Scientist: The target is elongation factor P from Pseudomonadota: MASNVRKGNVIEKDGKLYIVLTAENIHPGKGTPVTQLEMRRISDGTKINERYKTTDSLEKAFIEYQTYTYLYQDGDHYVFMQPETFDQVHVGSDIVGDMAPYLIENMEVRLATYNTAPISLEIPARATFEIVDTEAVIKGQTSSGSFKPAMLSNGVRTMVPTHITTGTRIVVLTEDGSYVERAKD

The starting minibinder is: QPPPPSIDEIIEKVRSLLREIARNAWESARAGSSDSEAAREAFEKAQRQLIAILMILLRRLRRRQ

The two are predicted to dock like this:
Amino acid sequence: MASNVRKGNVIEKDGKLYIVLTAENIHPGKGTPVTQLEMRRISDGTKINERYKTTDSLEKAFIEYQTYTYLYQDGDHYVFMQPETFDQVHVGSDIVGDMAPYLIENMEVRLATYNTAPISLEIPARATFEIVDTEAVIKGQTSSGSFKPAMLSNGVRTMVPTHITTGTRIVVLTEDGSYVERAKD
Amino acid sequence: QPPPPSIDEIIEKVRSLLREIARNAWESARAGSSDSEAAREAFEKAQRQLIAILMILLRRLRRRQ
């Protein structure tokens, strides 16, 4: 029943999955009680607002979350190993999305599945890459905190402090490639 | 969810990967054909699978210490 839906539940509707952001049951003094849901479509992040009778039937999706190990890219799919069975799972580029350049061999990731099909991927928030190209250090400059363009070993362009040189290993946010710090070691 | 593999099943999977690596390395050594490129890719994929299995097993051993 719709009245049992809570924030964090996942709902299957018209072949798509939605995560519930807010759920409110409204009991007017006259009229039919309703459940108002704010949800986000998992496939593209679109927010929707839906209103249901509290007695309407909604299908809750049973999502499994597990840690997997990244192996390699195979065409337009990315291959991961299930840590208990050592079986391979193939995840499409539509799910991996902008995370693709940050995947590192043997990286542990979290994979959400519905009916054994991958639906979302979560990678570590930080990863380390080598700078393969950036401008030479400008000595005598008084601009502290200045940043300059750099290219990471995974092909991502980012901005780094001016003292960083080609060949330096840096830690970046996997969300957008932004500089965090120089890597230790 | 299938049960975790037994040690004997893991050994057999490792043997299977080693056979595949050896076969594809031999095929890759033959020069200049599309079959050679496919064999090289298969060799690399099998190698990465084997490394991942070993890393998972090593992490398990480390946790038991």

All structures and changes in binding here are predictions, not measurements.

In what direction, if any, would P4R+L17R move binding to the target?

Colleague: Upward, by prediction, so this mutant becomes the running best. The binder's Pro4, in the opening loop, only grazes the target's Glu84, and Leu17, in the first helix, has no lasting contact. Neither arginine finds a steady partner, so the contacts don't explain the gain. Added positive charge may suit this acidic surface.

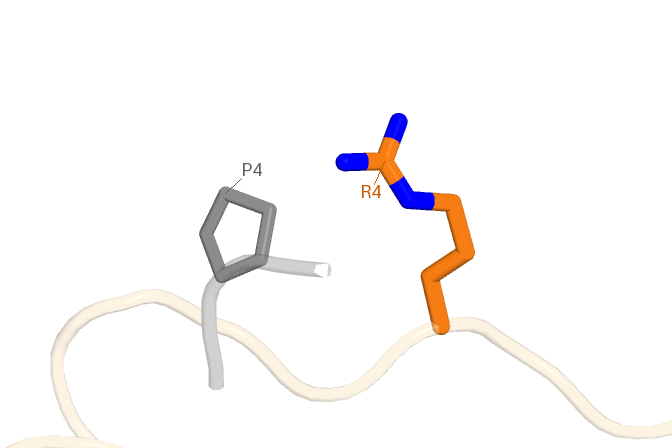
P4R with the old binder overlaid on the new pose, old side chain gray and new orange; target residues, blue elsewhere, are too distant to appear. Here and below, any dashes link polar atoms that lie close in one sampled model; only those that persist from model to model count as bonds in the text.

Scientist: I'm curious whether R48V+M55Q+R59D leaves the target bound more firmly than the running best does.

Colleague: No, far less firmly in the prediction. All three sit in the binder's second helix. Arg48 lies against the target's Tyr72 and pairs with Glu105, Met55 rests on Asn106, and Arg59 pairs with Glu108 while hydrogen-bonding to the Asn106 backbone. The mutant has no reliable pose. Aspartate could repel Glu108, but no edit can be singled out.

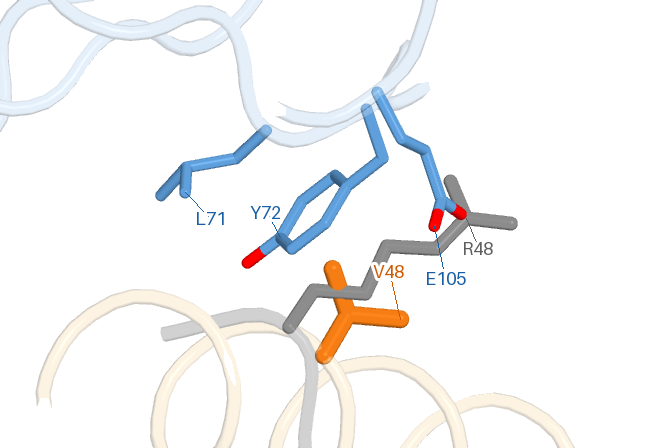
R48V beside the target's Leu71, Tyr72 and Glu105.

Scientist: Would R19H+M55K leave the binder binding any differently?

Colleague: Yes, more weakly, as modelled. Arg19, in the first helix, has no stable contact to lose, while Met55 lies on the target's Asn106. A charged lysine may fit there less well than a nonpolar side chain, but the mutant's placement is uncertain and either edit could be responsible.

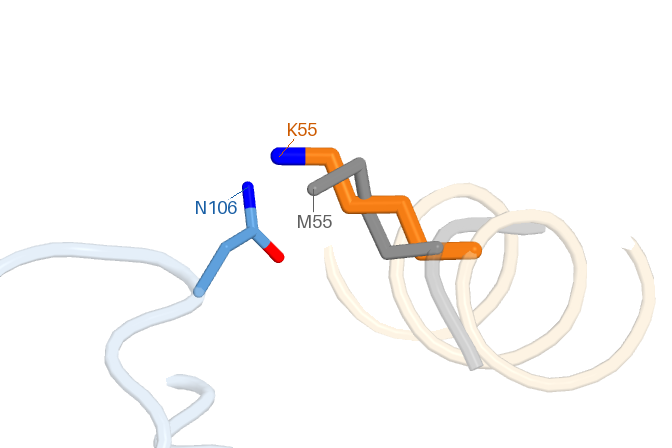
M55K beside the target's Asn106.

Scientist: Following Q49M, how does the binder compare with the running best?

Colleague: It is predicted to bind far worse. Gln49, in the second helix, hydrogen-bonds to the target's Tyr72 and Gln88 and nestles against Met81. No dependable pose emerges with methionine. It is similar in size but lacks the amide, so losing those hydrogen bonds is the likely cause.

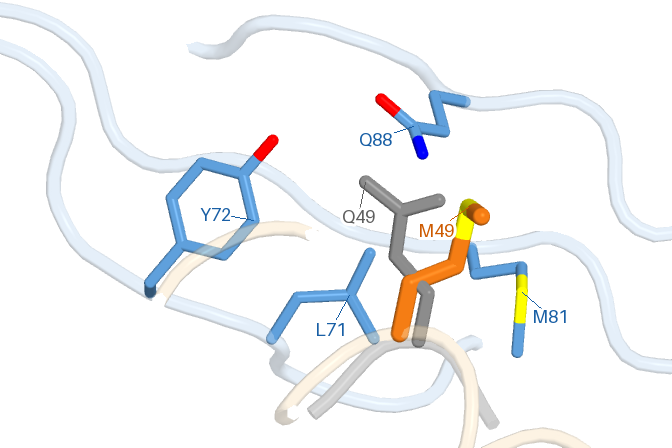
Q49M among the target's Leu71, Tyr72, Met81 and Gln88.

Scientist: Does R48I raise, lower or preserve binding?

Colleague: It roughly preserves predicted binding, and the running best stands. Isoleucine gives up the salt bridge to the target's Glu105, but still touches that residue and Tyr72, and adds Leu71. Nonpolar packing seems to compensate for the lost charge pair.

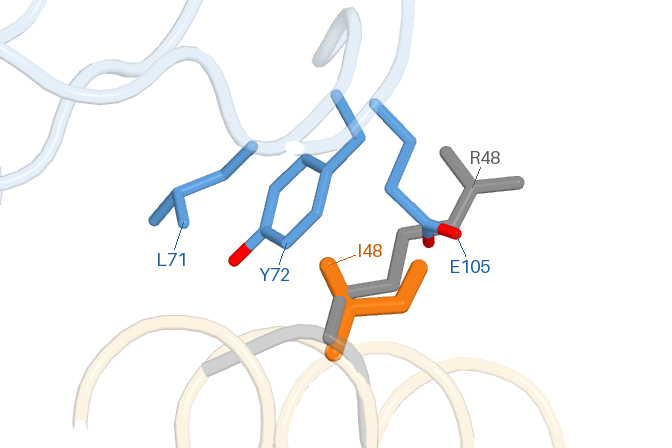
R48I against the target's Leu71, Tyr72 and Glu105.

Scientist: Which way, if at all, would V14G move binding?

Colleague: Upward in the model, and the edit is kept. Val14, in the first helix, has no steady target contact, and glycine only brushes the target's Phe86. The gains come in the binder's opening loop, where Gln1 meets Phe62 and Arg4 forms salt bridges with Glu64 and Glu84. Removing bulk may let the binder settle differently against the target.

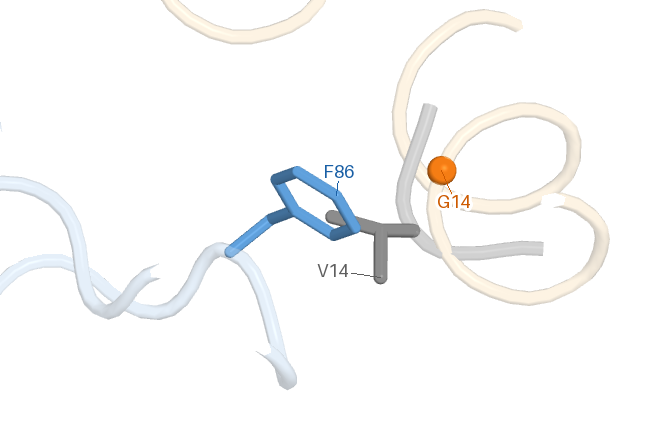
V14G near the target's Phe86, with the old binder overlaid on the new pose.

Scientist: Does R48V+Q49M leave the target held more firmly?

Colleague: No, the predicted hold is much weaker. Val48 trades the Glu105 salt bridge for packing on the target's Leu71, Tyr72 and Glu105, as isoleucine does. Met49 touches Tyr72, Met81 and Gln88 without the hydrogen bonds. The binder's Arg17 gains a bond to the Phe86 backbone, but Gln1 leaves Phe62, Arg4 leaves Glu64 and Ile56 leaves Thr69. Given its result alone, Q49M is the likelier cause.

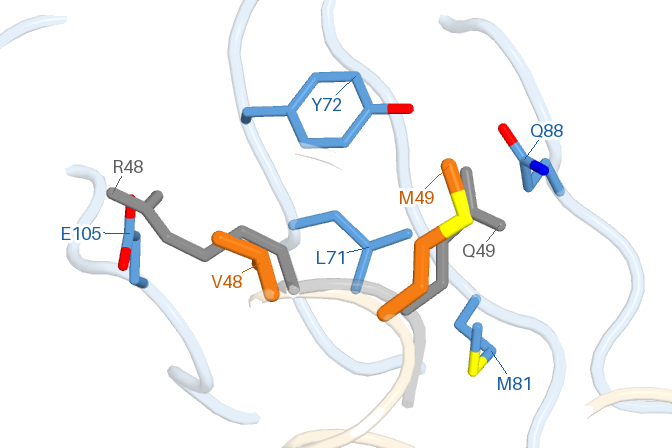
R48V+Q49M with the target's Leu71, Tyr72, Met81, Gln88 and Glu105.

Scientist: Would R40A+R48V+M55V make any difference to binding?

Colleague: Yes, it is expected to be stronger, and all three edits carry forward. Position 40, in the second helix, has no regular target contact before or after. Val48 again exchanges the salt bridge for a seat on Leu71, Tyr72 and Glu105. Val55 reaches Asn106, which Met55 no longer touches steadily. Compact nonpolar side chains may suit this face, even though Gln49 loses contact with Met81 and Arg59 loses its Glu108 salt bridge. The credit can't be divided.

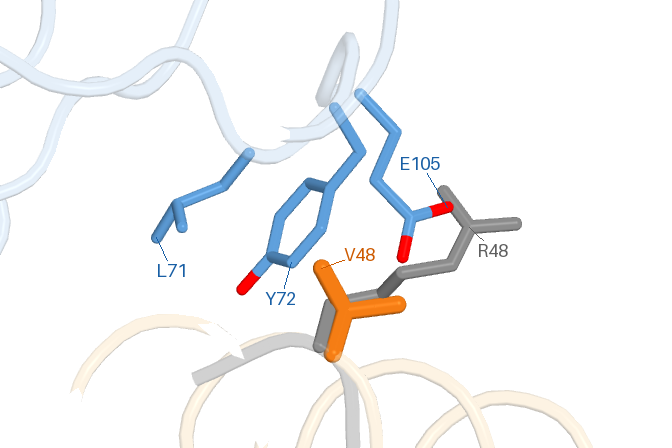
R48V next to the target's Leu71, Tyr72 and Glu105.

Scientist: After R4Q+G14K+L57V, how does the binder compare?

Colleague: Its computed binding is far worse. Neutral Gln4 loses the salt bridge to the target's Glu84. Lys14 restores bulk and just skims Gln88, while Val57, shorter than leucine, hardly reaches Phe86 from the second helix. The binder's Ile7 picks up Phe86, but Pro5 comes off Glu84 and Lys13 off Thr85 and Phe86. Any of the edits could be loosening the fit around this target loop.

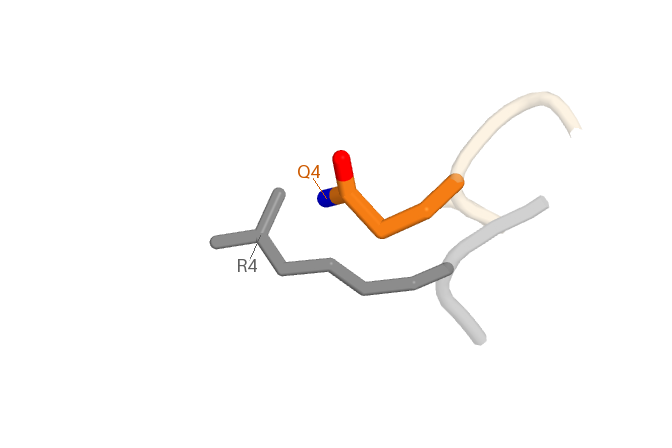
R4Q with the old binder overlaid on the new pose and no target residue near enough to draw.

Scientist: Tell me whether Q47R raises, lowers or preserves binding.

Colleague: The prediction is about unchanged, so the running best stays. Gln47, in the second helix, has no fixed partner, whereas arginine forms a salt bridge with the target's Glu105. Such a pair may gain little if water already satisfies both charges.

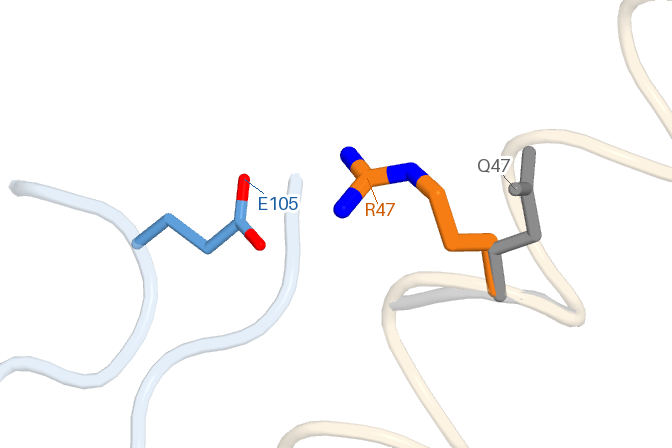
Q47R with the target's Glu105.

Scientist: In what direction would K45I move binding, if any?

Colleague: Sharply downward, by prediction. Lys45, in the second helix, lays its chain against the target's Tyr72 and pairs its charged tip with Asp74. With isoleucine, the binder can't be placed reliably. The site probably needs lysine's reach and charge, and isoleucine offers neither.

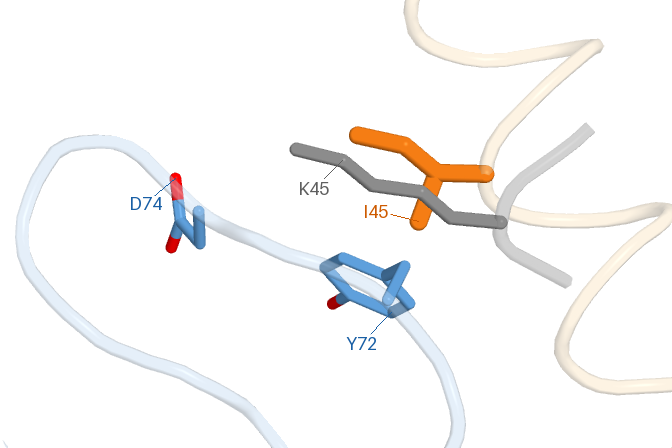
K45I near the target's Tyr72 and Asp74.

Scientist: I wonder whether Q47R+L57I+L58A leaves the target more firmly bound.

Colleague: Yes, more firmly in the model, making this the running best. Arg47 again pairs with the target's Glu105, Ile57 lies on Phe86 as leucine does, and neighboring position 58 has no steady contact either way. Since Q47R alone changes little, the gain presumably involves the other edits, perhaps through a subtle adjustment of the helix, but the contacts don't show how.

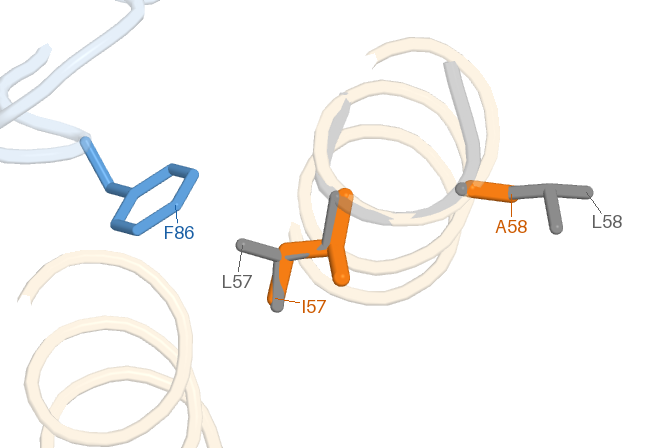
L57I+L58A near the target's Phe86.

Scientist: Would V48I+I53L+R59N change how the binder binds?

Colleague: Yes, it is predicted to bind more weakly. Ile48 keeps valine's partners, and Leu53, in the second helix, stays on the target's Met81 and Phe86. The shorter Asn59 loses the bond to the Asn106 backbone and scarcely reaches Glu108. The binder's Pro5 and Ile10 also leave Glu84, Ile10 leaves Phe86, and Glu44 approaches the like-charged Glu105. Losing Arg59 is a plausible cause, though it isn't isolated.

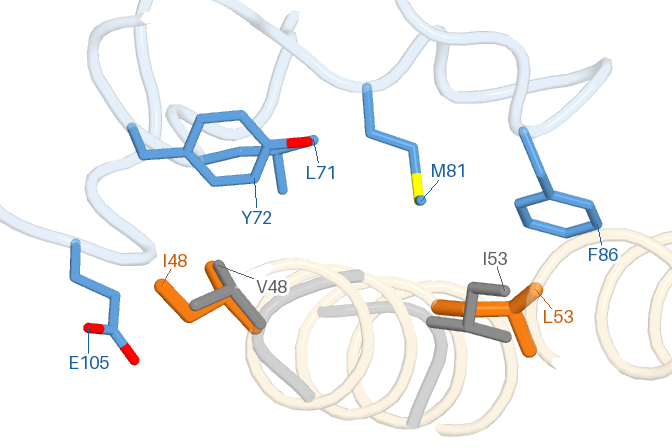
V48I+I53L with the target's Leu71, Tyr72, Met81, Phe86 and Glu105.

Scientist: Following P5L+Q49M, how does it compare with the running best?

Colleague: It binds worse, as computed. Leu5 rests on the target's Glu84 just as proline does. Met49 touches Met81 and Gln88 but forfeits the hydrogen bonds to Tyr72 and Gln88. The binder's Lys13 leaves Thr85, and Arg17 shifts its backbone bond from Thr85 to Phe86. Every mutant with Met49 falls behind, which again points to the missing amide.

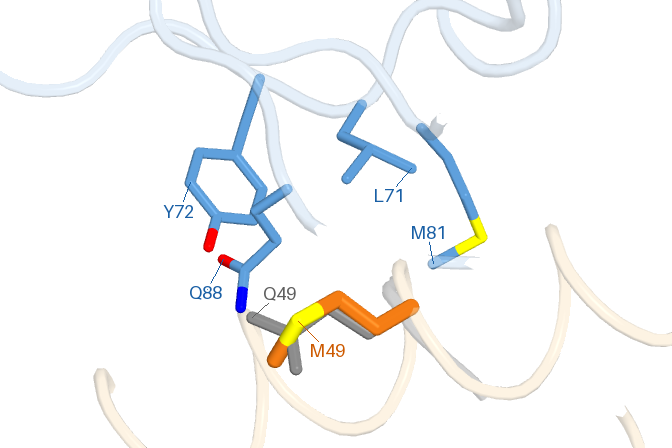
Q49M surrounded by the target's Leu71, Tyr72, Met81 and Gln88.

Scientist: Does P2V+N24D raise, lower or preserve binding?

Colleague: It preserves predicted binding, near enough, and isn't kept. Neither position 2, in the opening loop, nor position 24, in the first helix, engages the target steadily before or after, which probably explains why little changes.

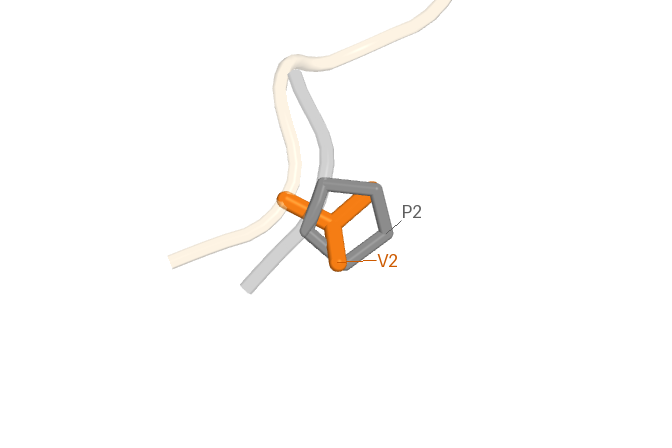
P2V, with no target residue close enough to show.

Scientist: Which design is best overall?

Colleague: The one carrying P4R+V14G+L17R+R40A+Q47R+R48V+M55V+L57I+L58A. It is predicted to bind far better than the start, with a confidently modelled interface: QPPRPSIDEIIEKGRSRLREIARNAWESARAGSSDSEAAAEAFEKARVQLIAILVIIARRLRRRQ

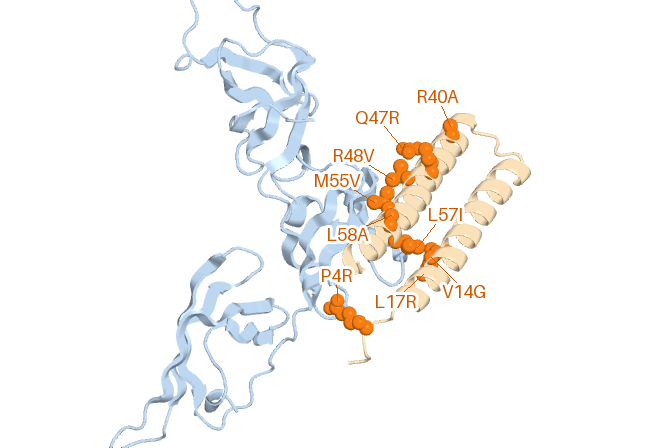
The final complex, target pale blue and binder pale orange, with side chains that differ from the start as orange spheres.

Scientist: So what does this target want from a binder?

Colleague: The predictions favor a nonpolar center with precise polar contacts around it. The binder's Ile10, Ile53, Ile56 and Ile57 gather on the target's Phe86, with Ile53 and Ile56 also covering Met81. Small branched side chains suit position 48, against Leu71 and Tyr72, and position 55, against Asn106. The clearest requirements, each shown by a lone edit, are Gln49's amide for Tyr72 and Gln88, and Lys45's long, charged side chain for Tyr72 and Asp74. Glycine is favored at 14.

Around that center, the models place arginines opposite the target's acids: Arg4 at Glu64 and Glu84, Arg17 at Asp87, Arg47 at Glu105 and Arg63 at Glu108, with Arg59 bonding to the Asn106 backbone. An extra salt bridge alone needn't help, though. The predictions argue against nonpolar replacements at 45 or 49 and, less certainly because those edits come in groups, against bulk at 14, a shorter side chain at 57, or giving up the arginines at 4 and 59.